# A helical minibinder against a cupredoxin domain-containing protein

Target, a cupredoxin domain-containing protein: MSSTPHPRRTASLVSAAAAALLLATACTSGNGSSTATSTATAPSPASSATTAGAPQITMKNFAFSPTTLTVKAGQKVTVANDDSTAHTVTAAQGKTFDTGNVAPGKTGTFTAPAKSGSYPFVCTYHANMKGTLIVR

Starting binder, 69 residues: QLSFEEILDDYKRFLKDFEAKGDKDMAEMLRSEIKEFEELAAQGEAEKAEEIMQASHPRMVEIYRERLR

Predicted complex (target, then binder):
């Protein structure tokens, strides 16, 4: 009997959008991969991935994403910490790169080594956090 | 092998020592870490928290000894 003035939420709108993601629709025909084959193989992964944005490592759930990142020698790498605790990206050997402490919600950067090769890295605080930087 | 509570107690002790030394970076890191692990336990994810803490604790002891010298 007490009047309960709970403001009615107009929550009715949200449901409409889901259908769009059935992208399989547009290509449901499963037609061929032939259309984009020649272009998708060569240009897409190289040009889009490398030029669309600076290379980035995300730290979340005590893990690096991606766990393997390919960059060019001397390229700056952005590191985003999406966890609630601090992390680092630190070269496993030789101290060739180290972001230092990247606080929760913050970003850091490091510069990829000048010499091509494979460079394992870890978080200084959480030894199970591992990744690999491939420098070409 | 230490229990979740024993490791958490170690982290709280490390936090106090870093605060007394004025090491703000380590103090903030440990404060955040303790909070995260306590929240995981409260959400019923204590096993996940323990797995992470067990793997990380030896490293944290090394860091503690080196930075508190």
């Amino acid at each position: 009997m007490s009047s309960t003035p709970h403001p009615r939420r107009t929550a009715s709108l949200v449901s409409a959008a889901a259908a769009a993601l059935l992208l399989a629709t547009a290509c449901t025909s499963g037609n061929g991969s032939s259309t984009a084959t020649s272009t998708a193989t060569a240009p897409s992964p190289a040009s889009s991935a490398t030029t669309a944005g600076a290379p980035q490592i995300t730290m979340k759930n005590f893990a690096f994403s991606p766990t393997t990142l390919t960059v060019k020698a001397g390229q700056k790498v952005t590191v985003a910490n999406d966890d609630s605790t601090a992390h680092t990206v630190t070269a496993a050997q030789g101290k060739t790169f180290d972001t230092g402490n990247v606080a929760p919600g913050k970003t850091g950067t490091f510069t990829a080594p000048a010499k091509s090769g494979s460079y394992p890295f870890v978080c200084t605080y959480h030894a199970n956090m591992k990744g690999t930087l491939i420098v070409r | 092998q230490l229990s979740f509570e024993e490791i958490l107690d170690d982290y709280k002790r490390f936090l106090k020592d870093f605060e007394a030394k004025g090491d703000k970076d380590m103090a903030e890191m440990l404060r955040s870490e303790i909070k995260e692990f306590e929240e995981l336990a409260a959400q019923g994810e204590a096993e996940k928290a323990e797995e992470i803490m067990q793997a990380s604790h030896p490293r944290m002891v090394e860091i503690y000894r080196e930075r508190l010298r």

The site is a patch of target loops: Asn61 and Phe62, Asp83 to Ala86, Asn101, and Thr124 to Asn128. It mixes exposed aromatic rings with small polar groups, and the binder meets it with its second and third helices. All structures and binding effects here are computed predictions, not measurements.

Each variant is built on the best design so far, the parent sequence, and compared with it. Mutations are always in the binder.

## Around target Thr85 and His126

The first variant changes aspartate 9 to alanine, methionine 29 to isoleucine, glutamate 33 to aspartate and serine 56 to valine. Asp9 has no lasting target contact, and Met29 lies against target Ala86 and Tyr125. Glu33 hydrogen-bonds to target Thr85 and His126, and Ser56 also touches that histidine.

Predicted affinity is essentially unchanged, so the parent sequence stays. Ile29 and Asp33 keep the old contacts, which may explain the tolerance. Val56 additionally reaches target Asn128, and binder Arg59 bonds to the backbone of target Thr124, without net benefit.

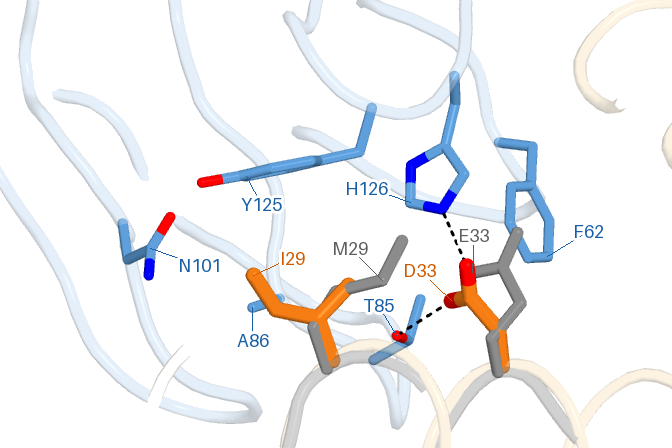
Glutamate 33 to aspartate and methionine 29 to isoleucine near target Thr85, Ala86, Tyr125 and His126, with old side chains gray, new ones orange and target residues blue. The close-ups each come from a single predicted structure, whose polar contacts are dashed; the discussion ignores those that don't recur across predictions.

Another variant takes phenylalanine 37 to lysine and serine 56 to glutamate. The old residues touch target Phe62 and His126, respectively.

The modelled interaction is about as strong as before, and neither mutation is kept. The binder sits differently, with both new side chains hydrogen-bonding to target Ser84. Glu56 also meets target Phe62 and Asp83, and repulsion from the aspartate may offset the new bonds.

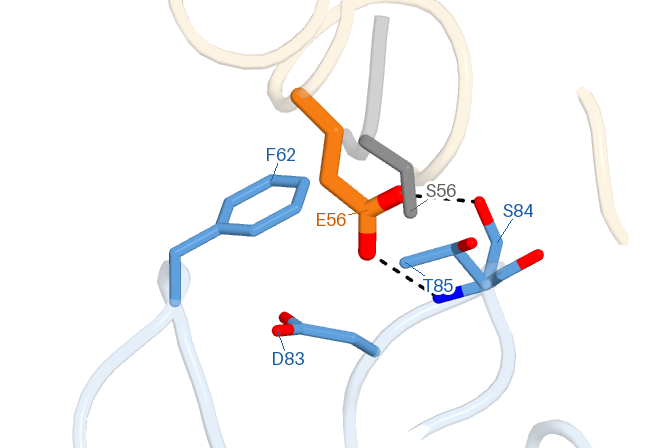
Serine 56 to glutamate beside target Phe62, Asp83 and Ser84, with the old binder overlaid on the new pose.

## The target's Phe62 and Asp83–Ser84 edge

Four mutations fall in helix 2: serine 32 to glycine, lysine 35 to arginine, glutamate 36 to glutamine and leucine 40 to methionine. Ser32 rests against target Thr85 and Glu36 against target Phe62, while the other two have no stable partner.

This combination is predicted to strengthen binding and becomes the parent sequence. Gln36 hydrogen-bonds to target Asp83 and Ser84, and the Gly32 backbone also bonds to Ser84. Met40 reaches target Phe62, and Arg35 grazes Ser84. A neutral amide that donates hydrogen bonds plausibly suits Asp83 better than another acid, though no mutation is isolated.

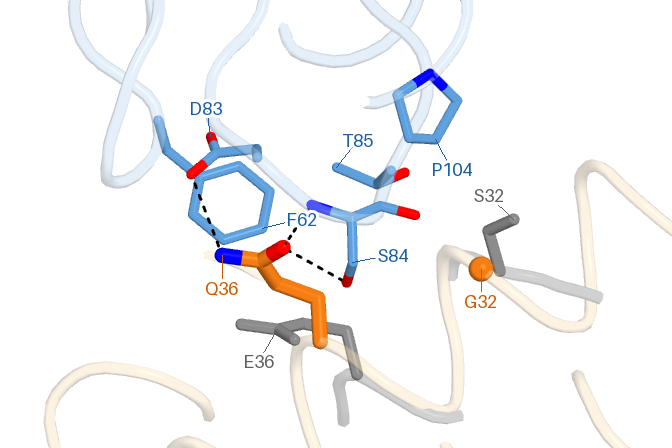
Glutamate 36 to glutamine and serine 32 to glycine by target Phe62, Asp83, Ser84 and Thr85.

The next variant changes glycine 32 to aspartate, arginine 35 to glycine, glutamine 36 to phenylalanine and serine 56 to alanine. The first three contact target Ser84, with Gln36 also bonding to Asp83, and Ser56 touches target His126.

Predicted affinity is much lower, and the variant is dropped. No reliable placement of the binder emerges. Phenylalanine cannot make glutamine's side-chain hydrogen bonds, and Asp32 may crowd the loop, but both explanations are tentative.

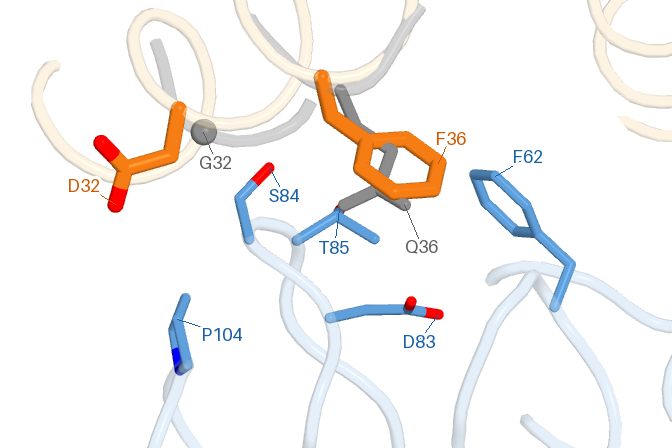
Glutamine 36 to phenylalanine and glycine 32 to aspartate, overlaid on the earlier pose near target Phe62, Asp83 and Ser84.

Methionine 29 to arginine, glutamate 33 to isoleucine, arginine 35 to glycine and isoleucine 52 to phenylalanine come together. In that order, the old residues meet target Tyr125, the Thr85–His126 pair, Ser84 (lightly) and Phe62.

The modelled interaction gets far weaker, so the parent sequence stands. The binder's position is again uncertain. Possible causes include losing the hydrogen-bonding acid at 33 and putting a charge into the nonpolar contact at 29.

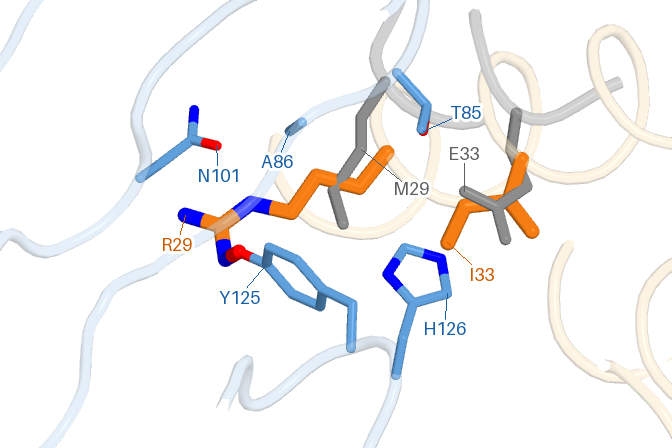
Methionine 29 to arginine and glutamate 33 to isoleucine near target Thr85, Tyr125 and His126.

A smaller variant pairs arginine 35 to asparagine with isoleucine 52 to tyrosine. Arg35 only brushes target Ser84, whereas Ile52 sits against target Phe62.

The pair is predicted to weaken binding greatly and is discarded. With no dependable pose, one can only suspect that a ring at 52 is too bulky. Arg35 could also matter, perhaps by stabilizing the helix, since every variant replacing it loses its pose.

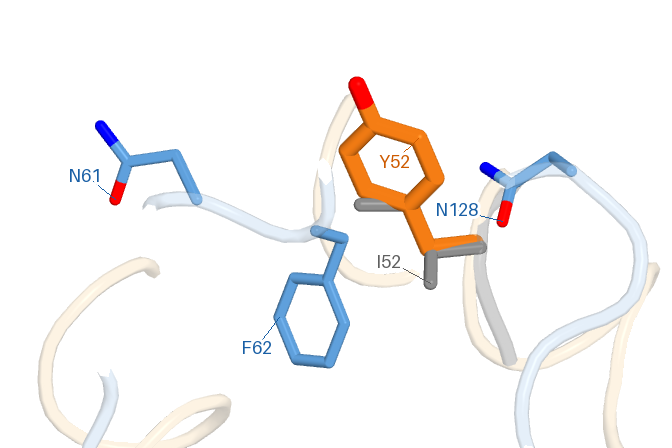
Isoleucine 52 to tyrosine beside target Asn61, Phe62 and Asn128.

## The target's His126–Asn128 stretch and neighbouring loops

Glutamate 33 to aspartate returns, now with alanine 55 to valine. Glu33 bonds to target Thr85 and His126, and Ala55 just reaches target Asn128.

Predicted affinity is much higher, and both mutations enter the parent sequence. Asp33 keeps both bonds and adds one from its backbone to target Thr85, as does binder Met29. Val55 covers target Ala127 and Asn128, binder Ile52 reaches Asn128, and binder Ser56 bonds to the Ala127 backbone. Backbone bonds from Gly32 and Gln36 to target Ser84 are lost.

The shorter acid may let helix 2 settle closer while valine fills a gap. Asp33 brought no gain in its earlier combination, so it may depend on its neighbours.

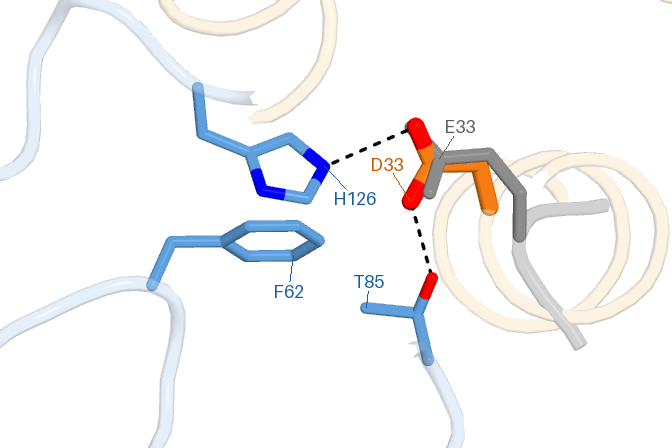
Glutamate 33 to aspartate among target Phe62, Thr85 and His126.

Aspartate 25 to serine is combined with serine 56 to tyrosine. Asp25 skims target Asn101, and Ser56 holds the bond to the target Ala127 backbone.

The modelled interaction gets much weaker, and neither is retained. Ser25 has no lasting partner. Tyr56 touches target Phe62, His126 and Asn128 and bonds to the backbone of target Met129. However, binder Met29, Ile52 and Val55 lose target Ala86, Asn128 and Ala127, respectively. The large ring probably displaces a close fit.

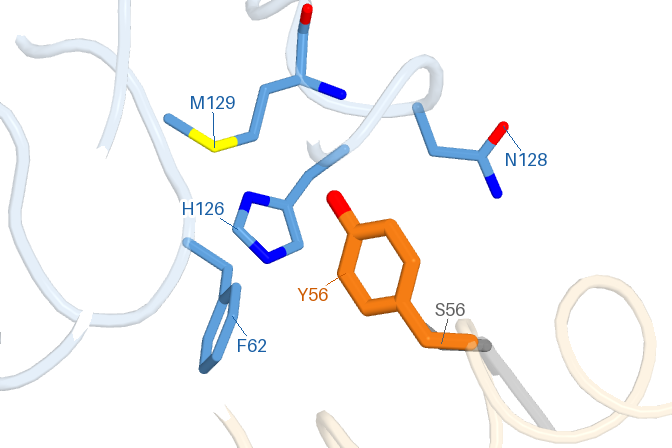
Serine 56 to tyrosine near target Phe62, His126, Asn128 and Met129, with the old binder overlaid on the new pose.

A helix 2 variant changes methionine 29 to alanine, glycine 32 to arginine, aspartate 33 to glutamate and glutamine 36 to methionine. Met29 covers target Ala86 and Tyr125, and Gly32 lies just beside target Ser84 and Thr85. Asp33 bonds to target Thr85 and His126, and Gln36 to Asp83 and Ser84.

Binding is predicted to weaken sharply, and the set is rejected. It yields no trustworthy pose. Glu33 was compatible with earlier designs, so likelier causes are lost nonpolar surface at 29, bulk at 32 or lost hydrogen bonds at 36.

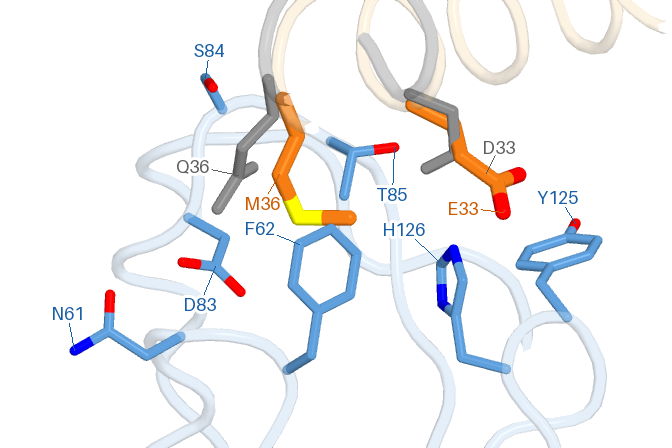
Glutamine 36 to methionine and aspartate 33 to glutamate, overlaid on the earlier pose near target Asp83, Ser84, Thr85 and His126.

Next come phenylalanine 37 to tyrosine, isoleucine 52 to valine, serine 56 to glycine and arginine 59 to phenylalanine. Phe37 and Ile52 flank target Phe62, while Ser56 and Arg59 bond to the target backbone at Ala127 and Thr124.

Predicted affinity falls a long way, leaving the parent sequence in place. Tyr37 and Gly56 make no lasting contact, Val52 keeps Phe62 but loses target Asn128, and Phe59 merely grazes Thr124. Binder Met60 and Ile63 also leave target Tyr125. Removing both hydrogen-bond donors probably loosens helix 3.

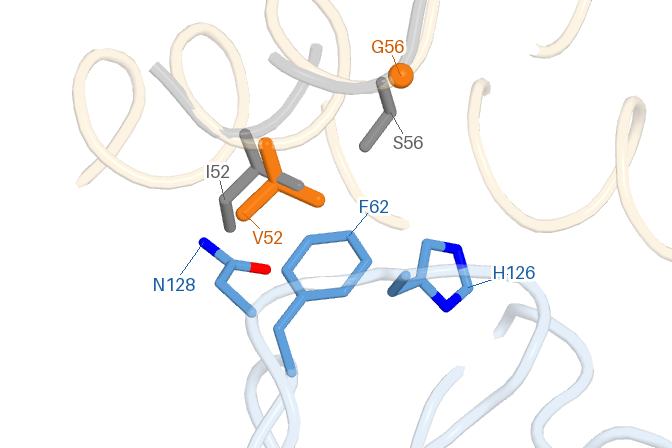
Isoleucine 52 to valine and serine 56 to glycine near target Phe62, His126 and Asn128, with the old binder overlaid on the new pose.

## Target Asn101, Tyr125 and His126

Aspartate 25 to glutamate accompanies isoleucine 63 to phenylalanine. Asp25 is marginally in reach of target Asn101, and Ile63 leans on target Tyr125.

The modelled interaction gets far weaker, and the variant is set aside. Glu25 now lies against Asn101, and Phe63 touches target Thr124 and Tyr125. These contacts do not explain the loss.

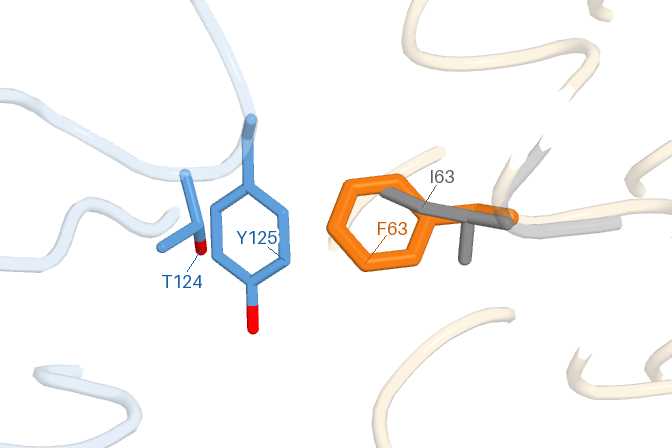
Isoleucine 63 to phenylalanine beside target Thr124 and Tyr125.

Another pair is aspartate 33 to leucine and serine 56 to methionine. Asp33 bonds to target Thr85 and His126, and Ser56 to the target Ala127 backbone.

These are predicted to weaken binding substantially and are not kept. Leu33 touches target Phe62 and Thr85, and Met56 touches Phe62 and His126, but the hydrogen bonds are gone. Binder Met40, Ile52 and Val55 each lose a contact too. Nonpolar bulk seems a poor substitute for these short polar groups.

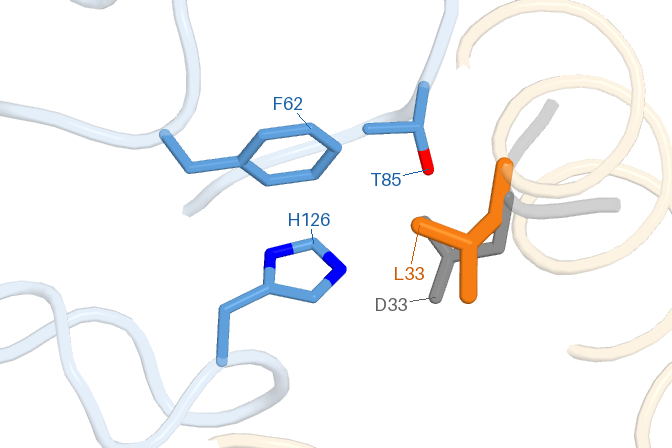
Aspartate 33 to leucine among target Phe62, Thr85 and His126.

Aspartate 25 to glutamate appears again, with lysine 16 to arginine. Asp25 skims target Asn101, and Lys16, in helix 1, has no stable target contact.

Predicted affinity is higher, making this the new parent sequence. The longer Glu25 makes fuller contact with Asn101, a plausible source of the gain. Arg16 stays off the target, though an indirect contribution is possible. The result also points to Phe63 as the likely problem in the earlier pairing.

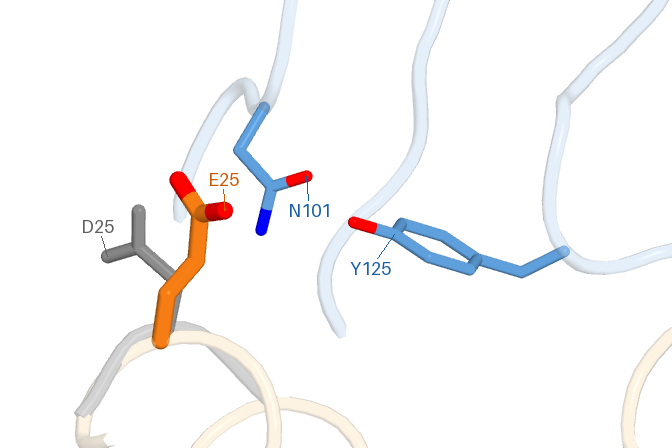
Aspartate 25 to glutamate near target Asn101 and Tyr125.

## Hydrogen-bonding positions along the target loops

Glutamine 1 to asparagine is paired with serine 56 to valine. Gln1 has no lasting partner, and Ser56 bonds to the target Ala127 backbone.

The modelled interaction gets weaker, so the parent sequence remains. Asn1 stays clear of the target, and Val56 touches target His126 without the bond. Helix 2 gains contacts at target Asn61 and Ser84 but loses others at Thr85, Asn101 and Tyr125. Valine was tolerated in the starting design, perhaps because Ser56 had no such bond to lose.

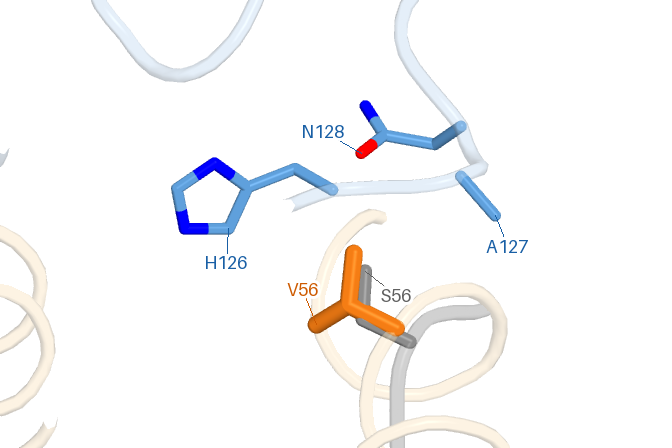
Serine 56 to valine near target His126, Ala127 and Asn128, with the old binder overlaid on the new pose.

A further variant changes aspartate 33 to histidine and glutamine 36 to lysine. Between them, the old residues hydrogen-bond to target Asp83, Ser84, Thr85 and His126.

Predicted affinity is far lower, and the pair is dropped. No convincing pose results. Although lysine could in principle pair with Asp83, the shapes and bonding patterns of the replacements probably mismatch these loops.

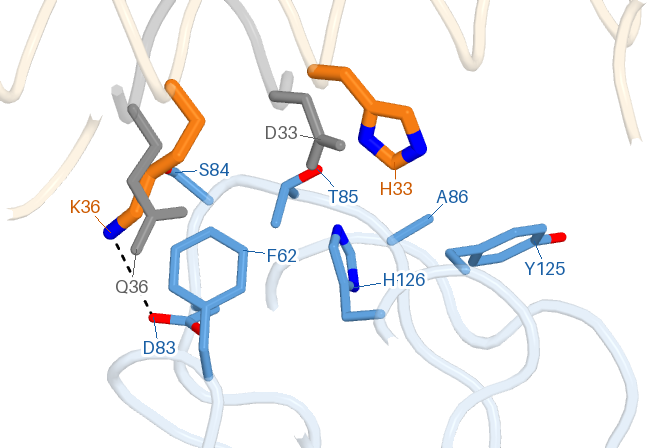
Glutamine 36 to lysine and aspartate 33 to histidine near target Asp83, Ser84, Thr85 and His126.

Methionine 26 to phenylalanine, aspartate 33 to tyrosine, phenylalanine 37 to histidine and isoleucine 52 to histidine form another variant. Met26 touches target Tyr125, Asp33 bonds to target Thr85 and His126, and the other two contact target Phe62.

The set is predicted to weaken binding severely and is rejected. The binder cannot be placed reliably. Crowding at 33 and added polarity around Phe62 are plausible causes.

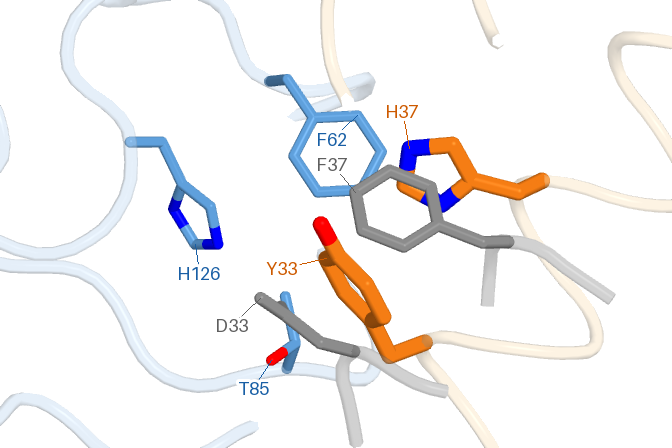
Aspartate 33 to tyrosine and phenylalanine 37 to histidine near target Phe62, Thr85 and His126.

## What the predictions favor

The best design carries Arg16, Glu25, Gly32, Asp33, Arg35, Gln36, Met40 and Val55. Its predicted affinity is much higher than the starting binder's, and its interface is modelled with confidence.

Final binder: QLSFEEILDDYKRFLRDFEAKGDKEMAEMLRGDIRQFEEMAAQGEAEKAEEIMQVSHPRMVEIYRERLR

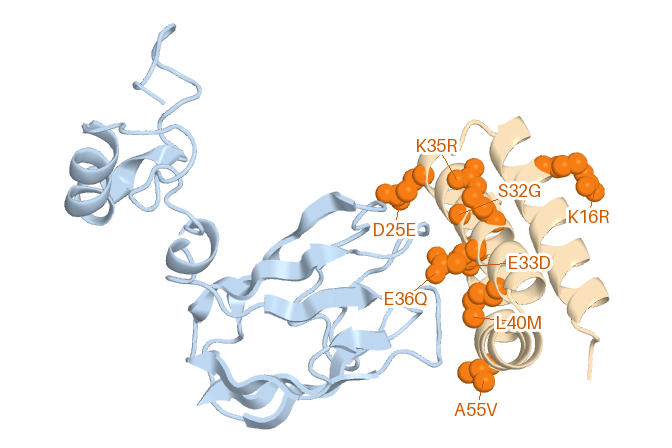
The whole final complex, with the target pale blue, the binder pale orange and side chains that differ from the start as orange spheres.

The predictions favor a compact polar centre: a short acid at binder position 33 for target Thr85 and His126, and a neutral amide at 36 for target Asp83 and Ser84, with glycine nearby at 32. Binder Ser56 and Arg59 bond to the target backbone at Ala127 and Thr124, and Glu25 extends to target Asn101.

Around this centre they favor nonpolar side chains. Binder Phe37, Met40 and Ile52 surround target Phe62. Binder Met26, Met29, Met60 and Ile63 gather around target Tyr125, and Val55 covers target Ala127 and Asn128.

They disfavor rings at 33, 52, 56 and 63, nonpolar replacements at 33 and 36, and losing the Ser56 hydrogen bond once it has formed. Because every variant combines mutations, these single-position preferences remain inferences.